# Binding a helical face of a bacterial tetratricopeptide repeat protein

How can a binder cover nonpolar side chains that lie among charged and hydrogen-bonding ones? This site on a bacterial tetratricopeptide repeat protein mixes valines, leucines and a tyrosine with arginines, lysines and amides. Shielding the oily groups from water is favorable, but burying their polar neighbors is costly unless they find new partners.

Target sequence: MYFPFVKAACLLFVLTLSHTPVLLGNGEVRRLLRAEVQLKNAKVYLRTGQPEKGLMLLNRSLAANPDSPESWYTRGLANFKLERHEEACQDWKKACQMEVNWCLGEEYSKAGKFCLSNETGSLE

Starting design, a helical minibinder of 65 residues: MSAYERFIKAAEGADDEEYEDLALLAFASPDAGEELVEAAQDFKKRGPRTEDERRFLRTFERMEE

Structure prediction before any mutation:
């Protein structure tokens, strides 16, 4: 069937593009891709009950790429699993401020309303 | 072929810099990335058994640093 062949060809094409040093010779591109990999790995660690390791990866991912609302939201999840609720609130608020769709996360909707209404008002 | 086997085939003969660049693109891929993460976690859990698996796992762990 054509579907697996086309998919394999696309994957091979993408992999061979990274073979050119010019495309990944840019330190910014490597840094951003590494941050993306760290985010993906952190999600696996959160799923498998290792939130401490997930948080460490998310700290590194956000240091390399702070312009990722998904990474902020995912760190909020990590902090929440570690019972660091104020840190989770701050992370979820950051993701929501960057992109409104991240204001709609189920965990953020429950705990984030508390963070926005109670603590944001108190601080200002 | 698994995403791991396709990656190893694509990375055949690659030096360390090229191997890491290929790995970054593969792990970031929406099509293959999750399968590659699962492969790395499996190798980590059972212990890598081949030099290909050891190199793959070392590179995976380096990307986490």
């Amino acid at each position: 069937m054509y579907f697996p062949f086309v998919k394999a060809a696309c994957l091979l094409f993408v992999l061979t593009l990274s073979h050119t040093p010019v495309l990944l010779g840019n330190g910014e591109v490597r840094r951003l891709l590494r941050a993306e990999v760290q985010l993906k790995n952190a999600k696996v660690y959160l799923r498998t009950g290792q939130p401490e390791k997930g948080l460490m990866l998310l700290n590194r991912s956000l240091a390399a790429n702070p312009d990722s609302p998904e990474s902020w939201y995912t760190r909020g999840l990590a902090n929440f699993k570690l019972e660091r609720h104020e840190e989770a609130c701050q992370d979820w608020k950051k993701a929501c401020q960057m992109e409104v769709n991240w204001c709609l996360g189920e965990e953020y909707s429950k705990a984030g309303k508390f963070c926005l209404s109670n603590e944001t008002g108190s601080l200002e | 072929m698994s995403a791991y086997e396709r990656f190893i085939k694509a990375a055949e003969g690659a030096d360390d810099e090229e191997y890491e660049d290929l790995a970054l693109l593969a792990f970031a891929s929406p099509d293959a990335g999750e399968e590659l993460v699962e492969a790395a976690q499996d190798f980590k859990k059972r212990g890598p058994r081949t030099e290909d698996e050891r190199r793959f796992l070392r590179t995976f762990e380096r990307m986490e640093e």

Every structure and effect on binding here is a computed estimate, presumably reasonable but never measured.

## The binder's second and third helices

Is tyrosine in place of binder Gln41 predicted to disrupt association with the target? Yes, modelled association suffers. Glutamine, on the third helix, rests against target Tyr45, and tyrosine does the same. The larger ring finds no new partner, though the contacts do not explain why it does worse.

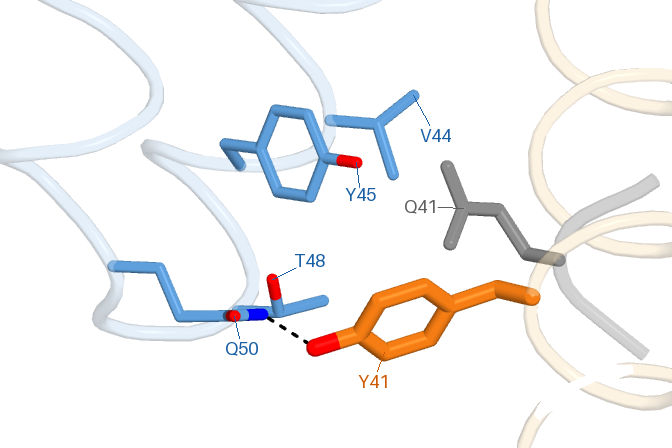
Tyrosine (orange) in place of binder Gln41 (gray), with target Val44, Tyr45, Thr48 and Gln50 (blue). Each close-up shows one of several predicted models, with close polar atoms joined by dashes; only those that persist from model to model count as bonds in the text.

Does arginine in place of binder Leu25, together with tyrosine in place of Gln41, impair binding? Yes, predicted binding is impaired. The leucine lies against target Leu24 and Leu33, whereas arginine only grazes Leu33. The binder shifts, its Tyr41 hydrogen-bonds to target Gln50 instead of resting on Tyr45, and its Glu64 loses a hydrogen bond to target Asn41. Placing a charge beside leucines may contribute, but the arginine is not tested alone.

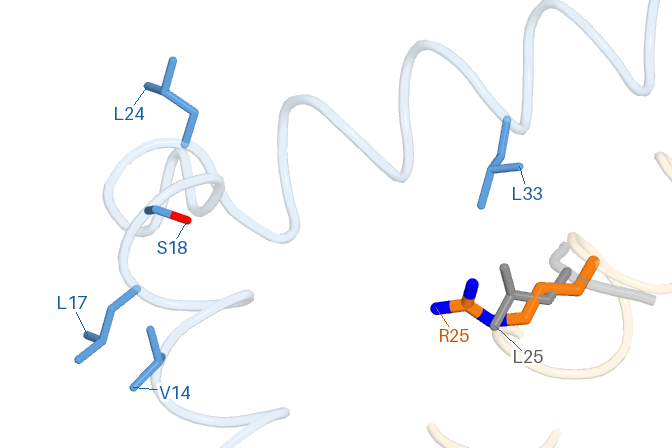
Arginine in place of binder Leu25, with target Leu17, Leu24 and Leu33.

Is glutamine in place of binder Leu24 predicted to strengthen or weaken binding? It is predicted to weaken it greatly. This second-helix leucine nestles against target Leu33 and Arg34, and with glutamine the binder cannot be placed reliably. The side chains are similar in size, so polarity is the likely problem.

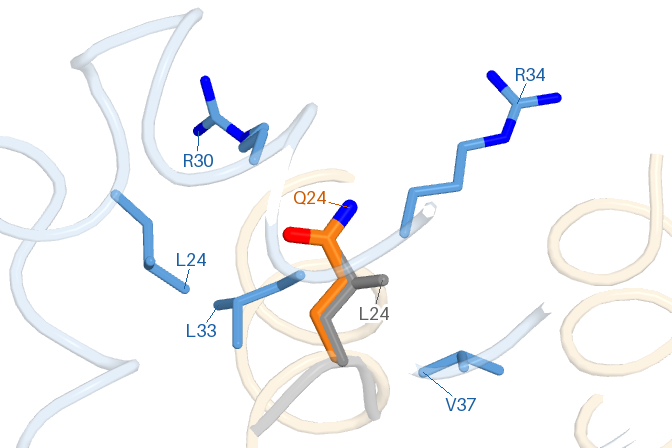
Glutamine in place of binder Leu24, overlaid on the earlier pose, with target Leu33 and Arg34.

Does proline in place of binder Leu24, with arginine in place of Val37, give the target a stronger partner? No, the prediction is a far weaker one. The original residues touch target Leu33 and Arg34, and target Val44, respectively, while the variant has no trustworthy bound arrangement. Proline tends to break helices and arginine adds bulk and charge, so either could be responsible.

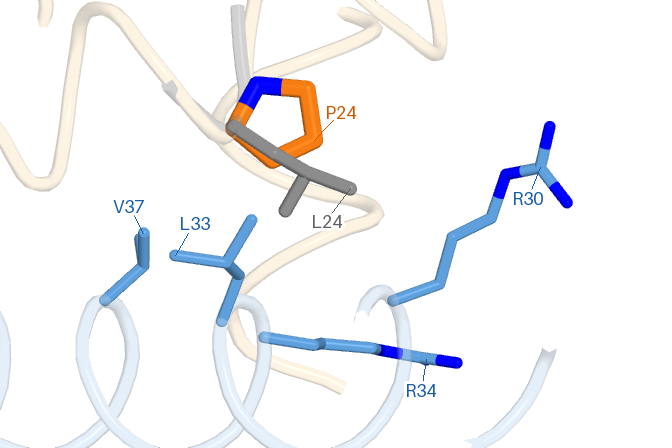
Proline in place of binder Leu24, overlaid on the earlier pose, with target Arg30, Leu33, Arg34 and Val37.

## The terminal helices and the patch at target Leu33

Does arginine in place of binder Glu64 disrupt association? Yes, severely, according to the prediction. Glutamate, on the fourth helix, hydrogen-bonds to target Asn41 and Tyr45, leans on Tyr45 and Leu57, and makes a backbone hydrogen bond with Arg60. With arginine, no dependable complex emerges. A long, positive side chain probably fits poorly here, and it cannot accept hydrogen bonds as glutamate does.

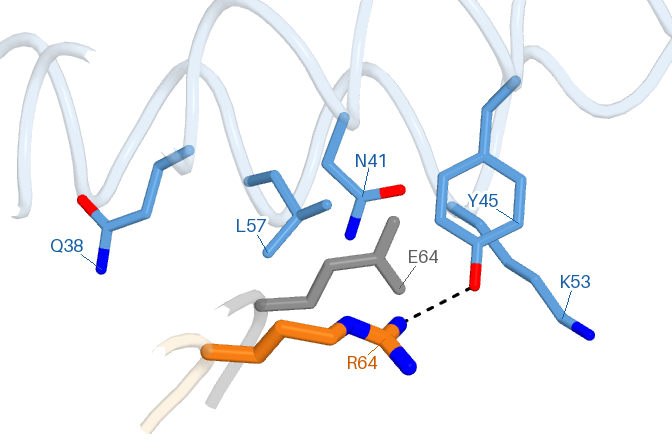
Arginine in place of binder Glu64, with target Asn41, Tyr45, Lys53 and Leu57.

Does alanine in place of binder Leu24 impair binding? Yes, computed binding is badly impaired. Alanine suits a helix and is nonpolar, yet the binder's position becomes uncertain. This suggests that the side chain also needs enough bulk to reach target Leu33 and Arg34, as leucine does.

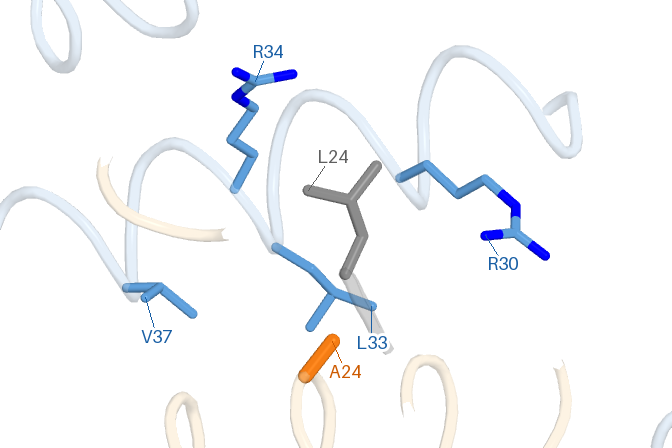
Alanine in place of binder Leu24, with target Arg30, Leu33, Arg34 and Val37.

Is glutamate in place of binder Arg6 expected to strengthen or weaken binding? It is expected to weaken it. Neither residue at this first-helix position keeps a steady hold on the target. Elsewhere, binder Glu17 loses its salt bridge to target Arg30, and binder Gln41 leaves target Tyr45. The effect seems indirect, and the contacts do not reveal its cause.

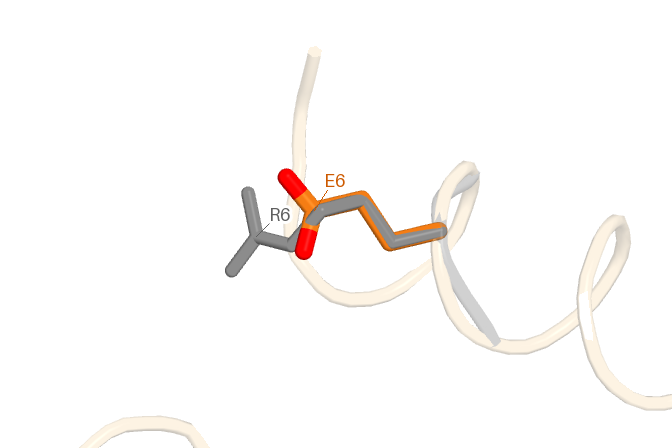
Glutamate in place of binder Arg6, with the old binder overlaid on the new pose and no target residue close enough to draw.

Does leucine in place of binder Phe60 give the target a stronger partner? No, it gives a roughly equivalent one in the prediction. Both side chains only brush target Asn41 and Tyr45, which may be why the exchange matters little. New contacts from binder Leu22 and Leu25 to target Leu17 bring no clear benefit, and the starting sequence remains the best design so far.

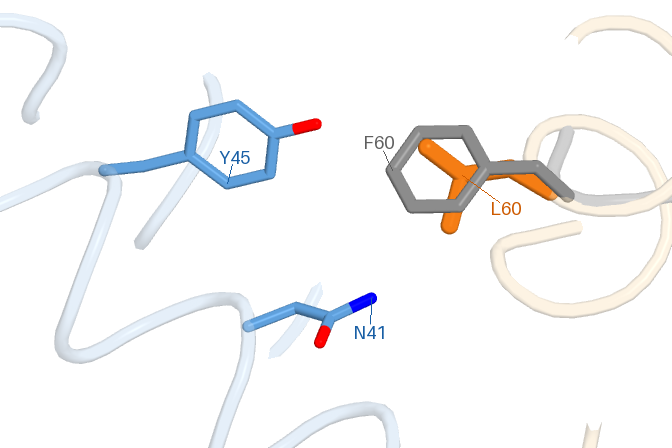
Leucine in place of binder Phe60, with target Asn41 and Tyr45.

## Around target Asn41 and Val44

Does alanine in place of binder Val37 disrupt association? No, predicted association is greatly promoted. Valine touches target Val44, while alanine sits against both Val44 and Asn41. The binder shifts, bringing its Ala28 against target Glu36, and its Glu34 against target Lys40 and into a salt bridge with Lys43. The smaller side chain plausibly lets the third helix settle closer, and alanine also favors helices more than valine does. This mutation is carried forward.

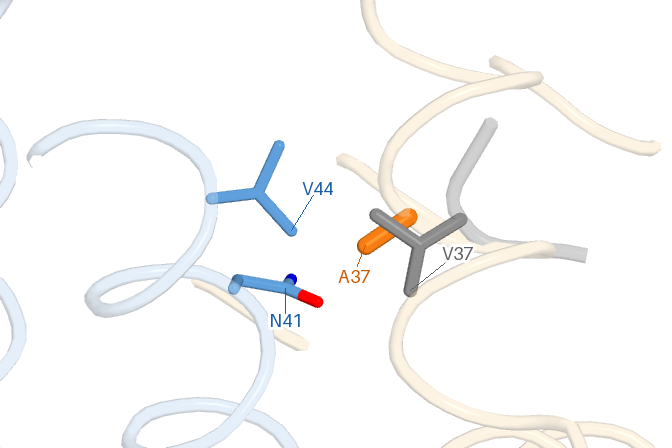
Alanine in place of binder Val37, with target Asn41 and Val44.

Does arginine in place of binder Ala28, with glutamine in place of Glu64, impair binding? Yes, modelled binding falls far below that of the best design so far. Position 28 trades target Glu36 for Leu33, and glutamine keeps the hydrogen bond to target Asn41 but not to Tyr45. As the binder moves, its Glu34 and Ala37 leave target Val44, and its Glu38 loses a salt bridge to target Arg47. Neither mutation can be blamed alone.

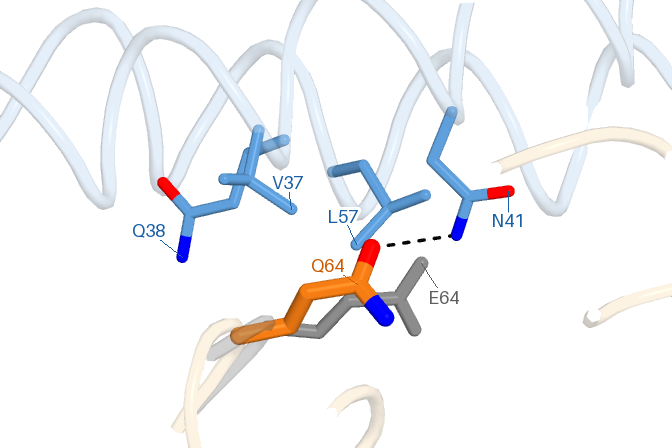
Glutamine in place of binder Glu64, with the old binder overlaid on the new pose beside target Val37, Gln38, Asn41 and Leu57.

Is glutamate in place of binder Asp21, with aspartate in place of Glu34, predicted to strengthen or weaken binding? The pair is predicted to weaken it sharply. Position 21 keeps its salt bridge to target Arg30 and its contact with target Leu24, and adds Pro21. Binder Glu34 lies along target Lys40, Lys43 and Val44 and pairs with Lys43 and Arg47, but aspartate pairs only with Lys40. Binder Ala37 also loses target Asn41 and Val44. Since charge is unchanged, the shorter reach at position 34 is a plausible, unproven cause.

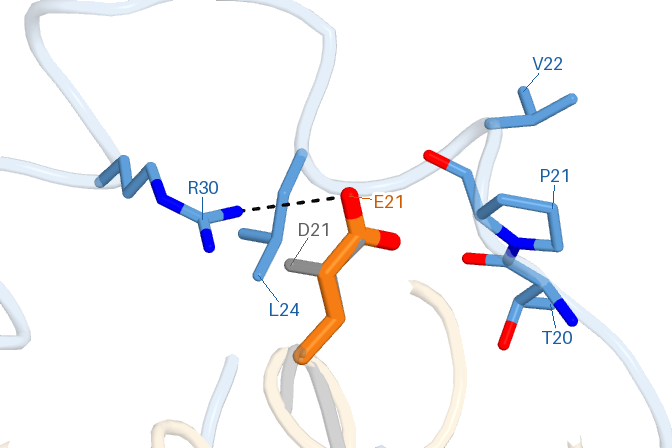
Glutamate in place of binder Asp21, with the old binder overlaid on the new pose beside target Pro21, Leu24 and Arg30.

Does valine in place of binder Gln41, with isoleucine in place of Glu64, give the target a stronger partner? No, a much weaker one is predicted. Beforehand, the glutamine touches target Val44 and Tyr45, and the glutamate hydrogen-bonds to target Asn41 and Tyr45. Afterward, the complex is too uncertain to describe. Isoleucine's side chain cannot make those bonds, although this variant does not separate the mutations.

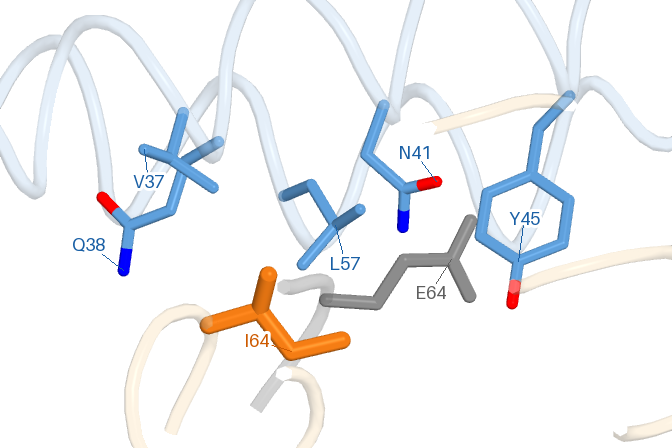
Isoleucine in place of binder Glu64, with target Asn41, Tyr45 and Leu57.

Does lysine in place of binder Glu38 disrupt association? Yes, computed association is weaker. Glutamate contacts target Val44 and forms a salt bridge with Arg47, whereas lysine merely skims Val44 and Thr48. Binder Leu24 also parts from target Leu33. Reversing the charge probably removes a useful attraction.

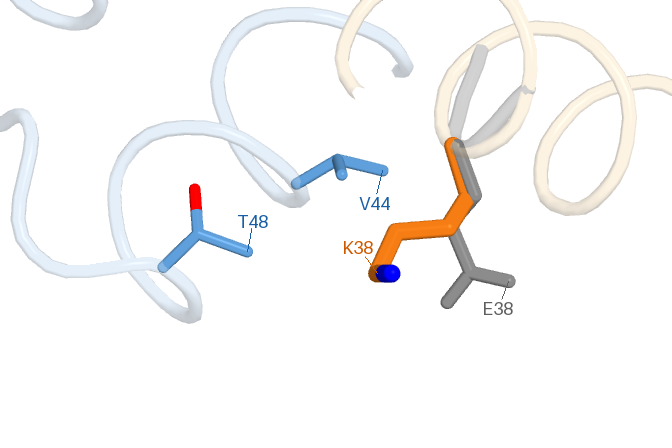
Lysine in place of binder Glu38, with the old binder overlaid on the new pose beside target Val44 and Thr48.

Does leucine in place of binder Glu64 impair binding? Yes, predicted binding is heavily impaired. Leucine fits against target Gln38, Asn41 and Leu57 and keeps the backbone bond to Arg60, but the hydrogen bonds to Asn41 and Tyr45 disappear. Binder Ala37 also comes away from target Asn41 and Val44. Nonpolar contact apparently cannot replace polar bonding at position 64.

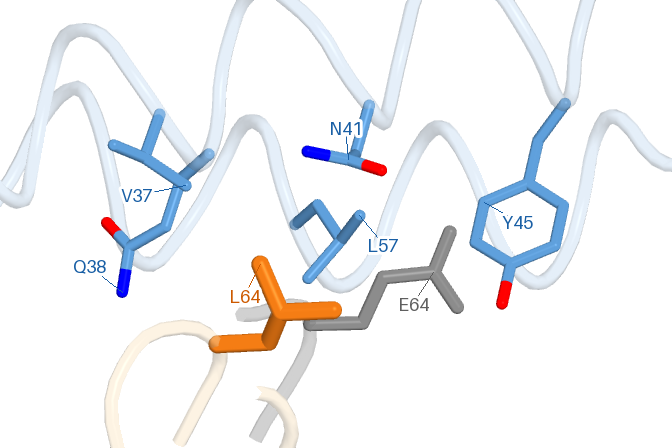
Leucine in place of binder Glu64, with target Gln38, Asn41, Tyr45 and Leu57.

Is tryptophan in place of binder Phe27, with aspartate in place of Glu34, expected to strengthen or weaken binding? It is expected to weaken it greatly. Tryptophan keeps phenylalanine's contact with target Val37 and adds a hydrogen bond to Asn41. Aspartate again pairs with target Lys40 instead of Lys43 and Arg47, and the shifted binder's Ala37 leaves target Val44. Both variants containing Asp34 fare badly, which casts suspicion on it without isolating it.

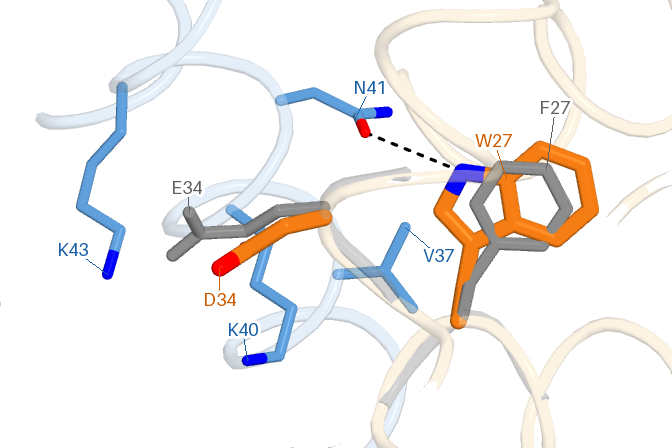
Tryptophan in place of binder Phe27 and aspartate in place of Glu34, with the old binder overlaid on the new pose beside target Val37, Lys40, Asn41 and Lys43.

## Target Tyr45 and the neighboring surface

Does valine in place of binder Gln41, on its own, give the target a stronger partner? Yes, the predicted partner is stronger. Glutamine touches target Val44 and Tyr45, and valine only Tyr45, so added contacts do not explain the gain. A compact nonpolar group may suit that ring better than glutamine or bulky tyrosine. The result also points to Ile64 as the likely trouble in the earlier pairing. Val41 joins Ala37 in the best design so far.

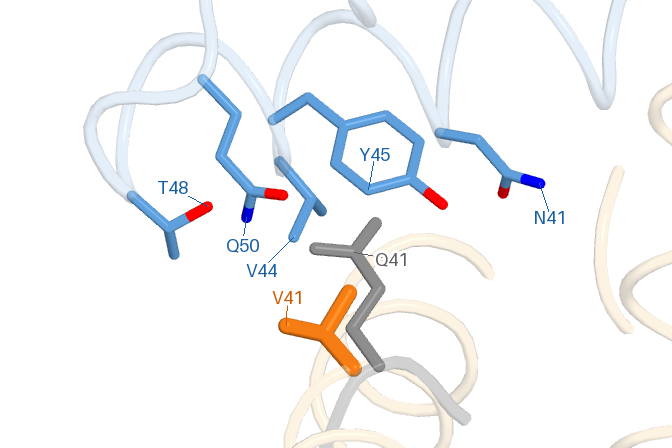
Valine in place of binder Gln41, with target Val44, Tyr45 and Thr48.

Does glutamate in place of binder Lys44, with asparagine in place of Glu64, disrupt association? No, modelled association is promoted. Lysine sits near the like charge of target Lys53, whereas glutamate forms a salt bridge with it and both touches and hydrogen-bonds to target Tyr45. Asparagine gives up Tyr45 but keeps the links to target Asn41, Leu57 and Arg60. Binder Val41 now meets target Val44, and binder Phe60 meets Tyr45. Glu44 may relieve repulsion while taking over the bond to Tyr45, but the credit belongs to the pair, and both mutations are kept.

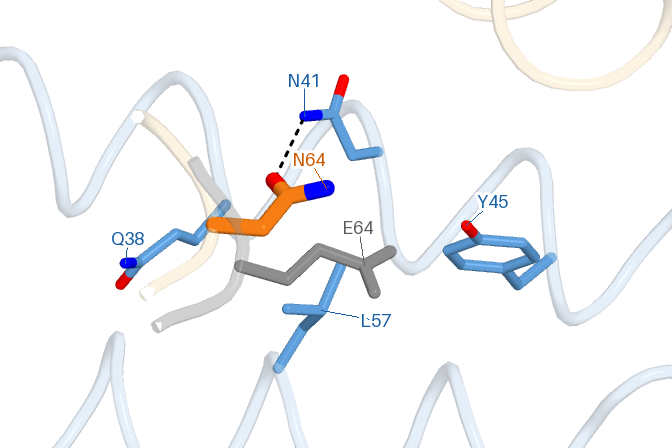
Asparagine in place of binder Glu64, with target Gln38, Asn41, Tyr45 and Leu57.

Does glutamine in place of both binder Gly33 and Met63 impair binding? Yes, binding is predicted to suffer. Gln33 rests against target Lys40, which glycine hardly reaches, and Gln63 preserves methionine's contact with target Val37 and backbone bond to Gln38. Elsewhere, binder Glu20 loses its salt bridge to target Arg30, and binder Ala37 and Glu38 leave target Asn41 and Val44, respectively. The local contacts do not show which mutation is responsible.

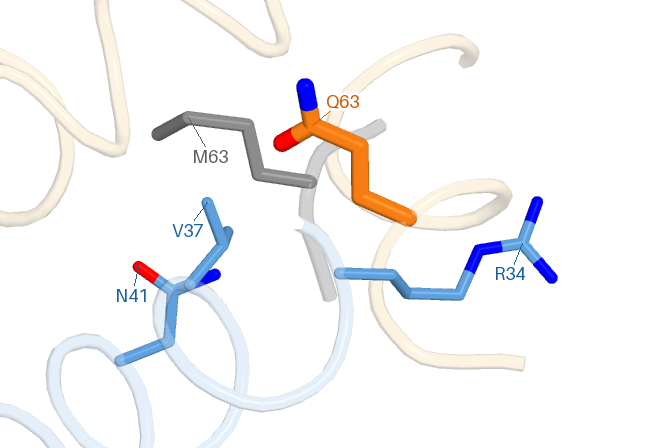
Glutamine in place of binder Met63, with target Arg34, Val37 and Asn41.

Is threonine in place of binder Asn64 predicted to strengthen or weaken binding? It is predicted to weaken it by a wide margin. Threonine retains the contact with target Leu57 and the backbone bond to Arg60, but loses the hydrogen bond to Asn41. Binder Glu44 and Phe60 no longer lie against target Tyr45, and new contacts from the first and second helices do not compensate. Polarity alone seems insufficient, perhaps because threonine's short, branched side chain cannot position its hydroxyl for the bond.

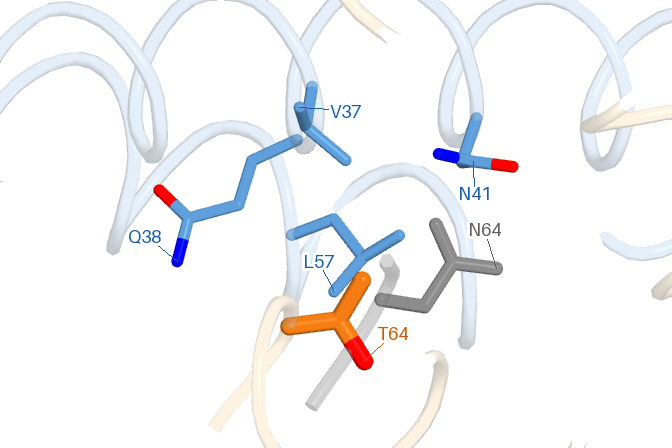
Threonine in place of binder Asn64, with target Val37, Gln38, Asn41 and Leu57.

## The interface as a whole

The best design overall has alanine in place of Val37, valine in place of Gln41, glutamate in place of Lys44 and asparagine in place of Glu64. It is predicted to bind far better than the starting design, and its interface is modelled with confidence.

Final sequence: MSAYERFIKAAEGADDEEYEDLALLAFASPDAGEELAEAAVDFEKRGPRTEDERRFLRTFERMNE

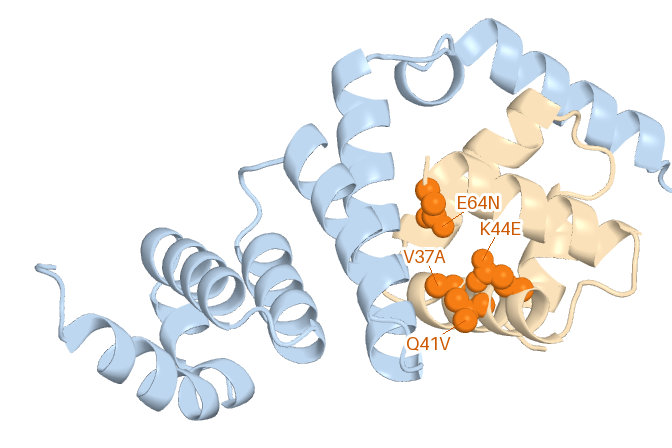
The final complex, with the target pale blue, the binder pale orange and the side chains that differ from the start as orange spheres.

What does this target want from a binder? The predictions favor nonpolar side chains sized to their sites: leucine at binder position 24 near target Arg34, alanine at 37 against target Asn41 and Val44, and valine at 41 against target Val44 and Tyr45. Binder Phe27 and Met63 cover target Val37, though neither is varied alone.

Around these, the predictions favor acids facing the target's positive charges. Binder Glu20 and Asp21 pair with target Arg30, binder Glu34 and Glu38 with target Arg47, and binder Glu44 with target Lys53. Position 64 does best with glutamate, or with asparagine alongside Glu44, each hydrogen-bonding to target Asn41. That bond is no guarantee, since the variant with Gln64 and Arg28 keeps it and still fares badly.

The predictions argue against glutamine or alanine at binder position 24, tyrosine at 41, charge reversal at 6 or 38, and arginine, leucine or threonine at 64. Proline at 24, arginine at 25 or 37, aspartate at 34 and isoleucine at 64 also look best avoided, though they appear only alongside other mutations.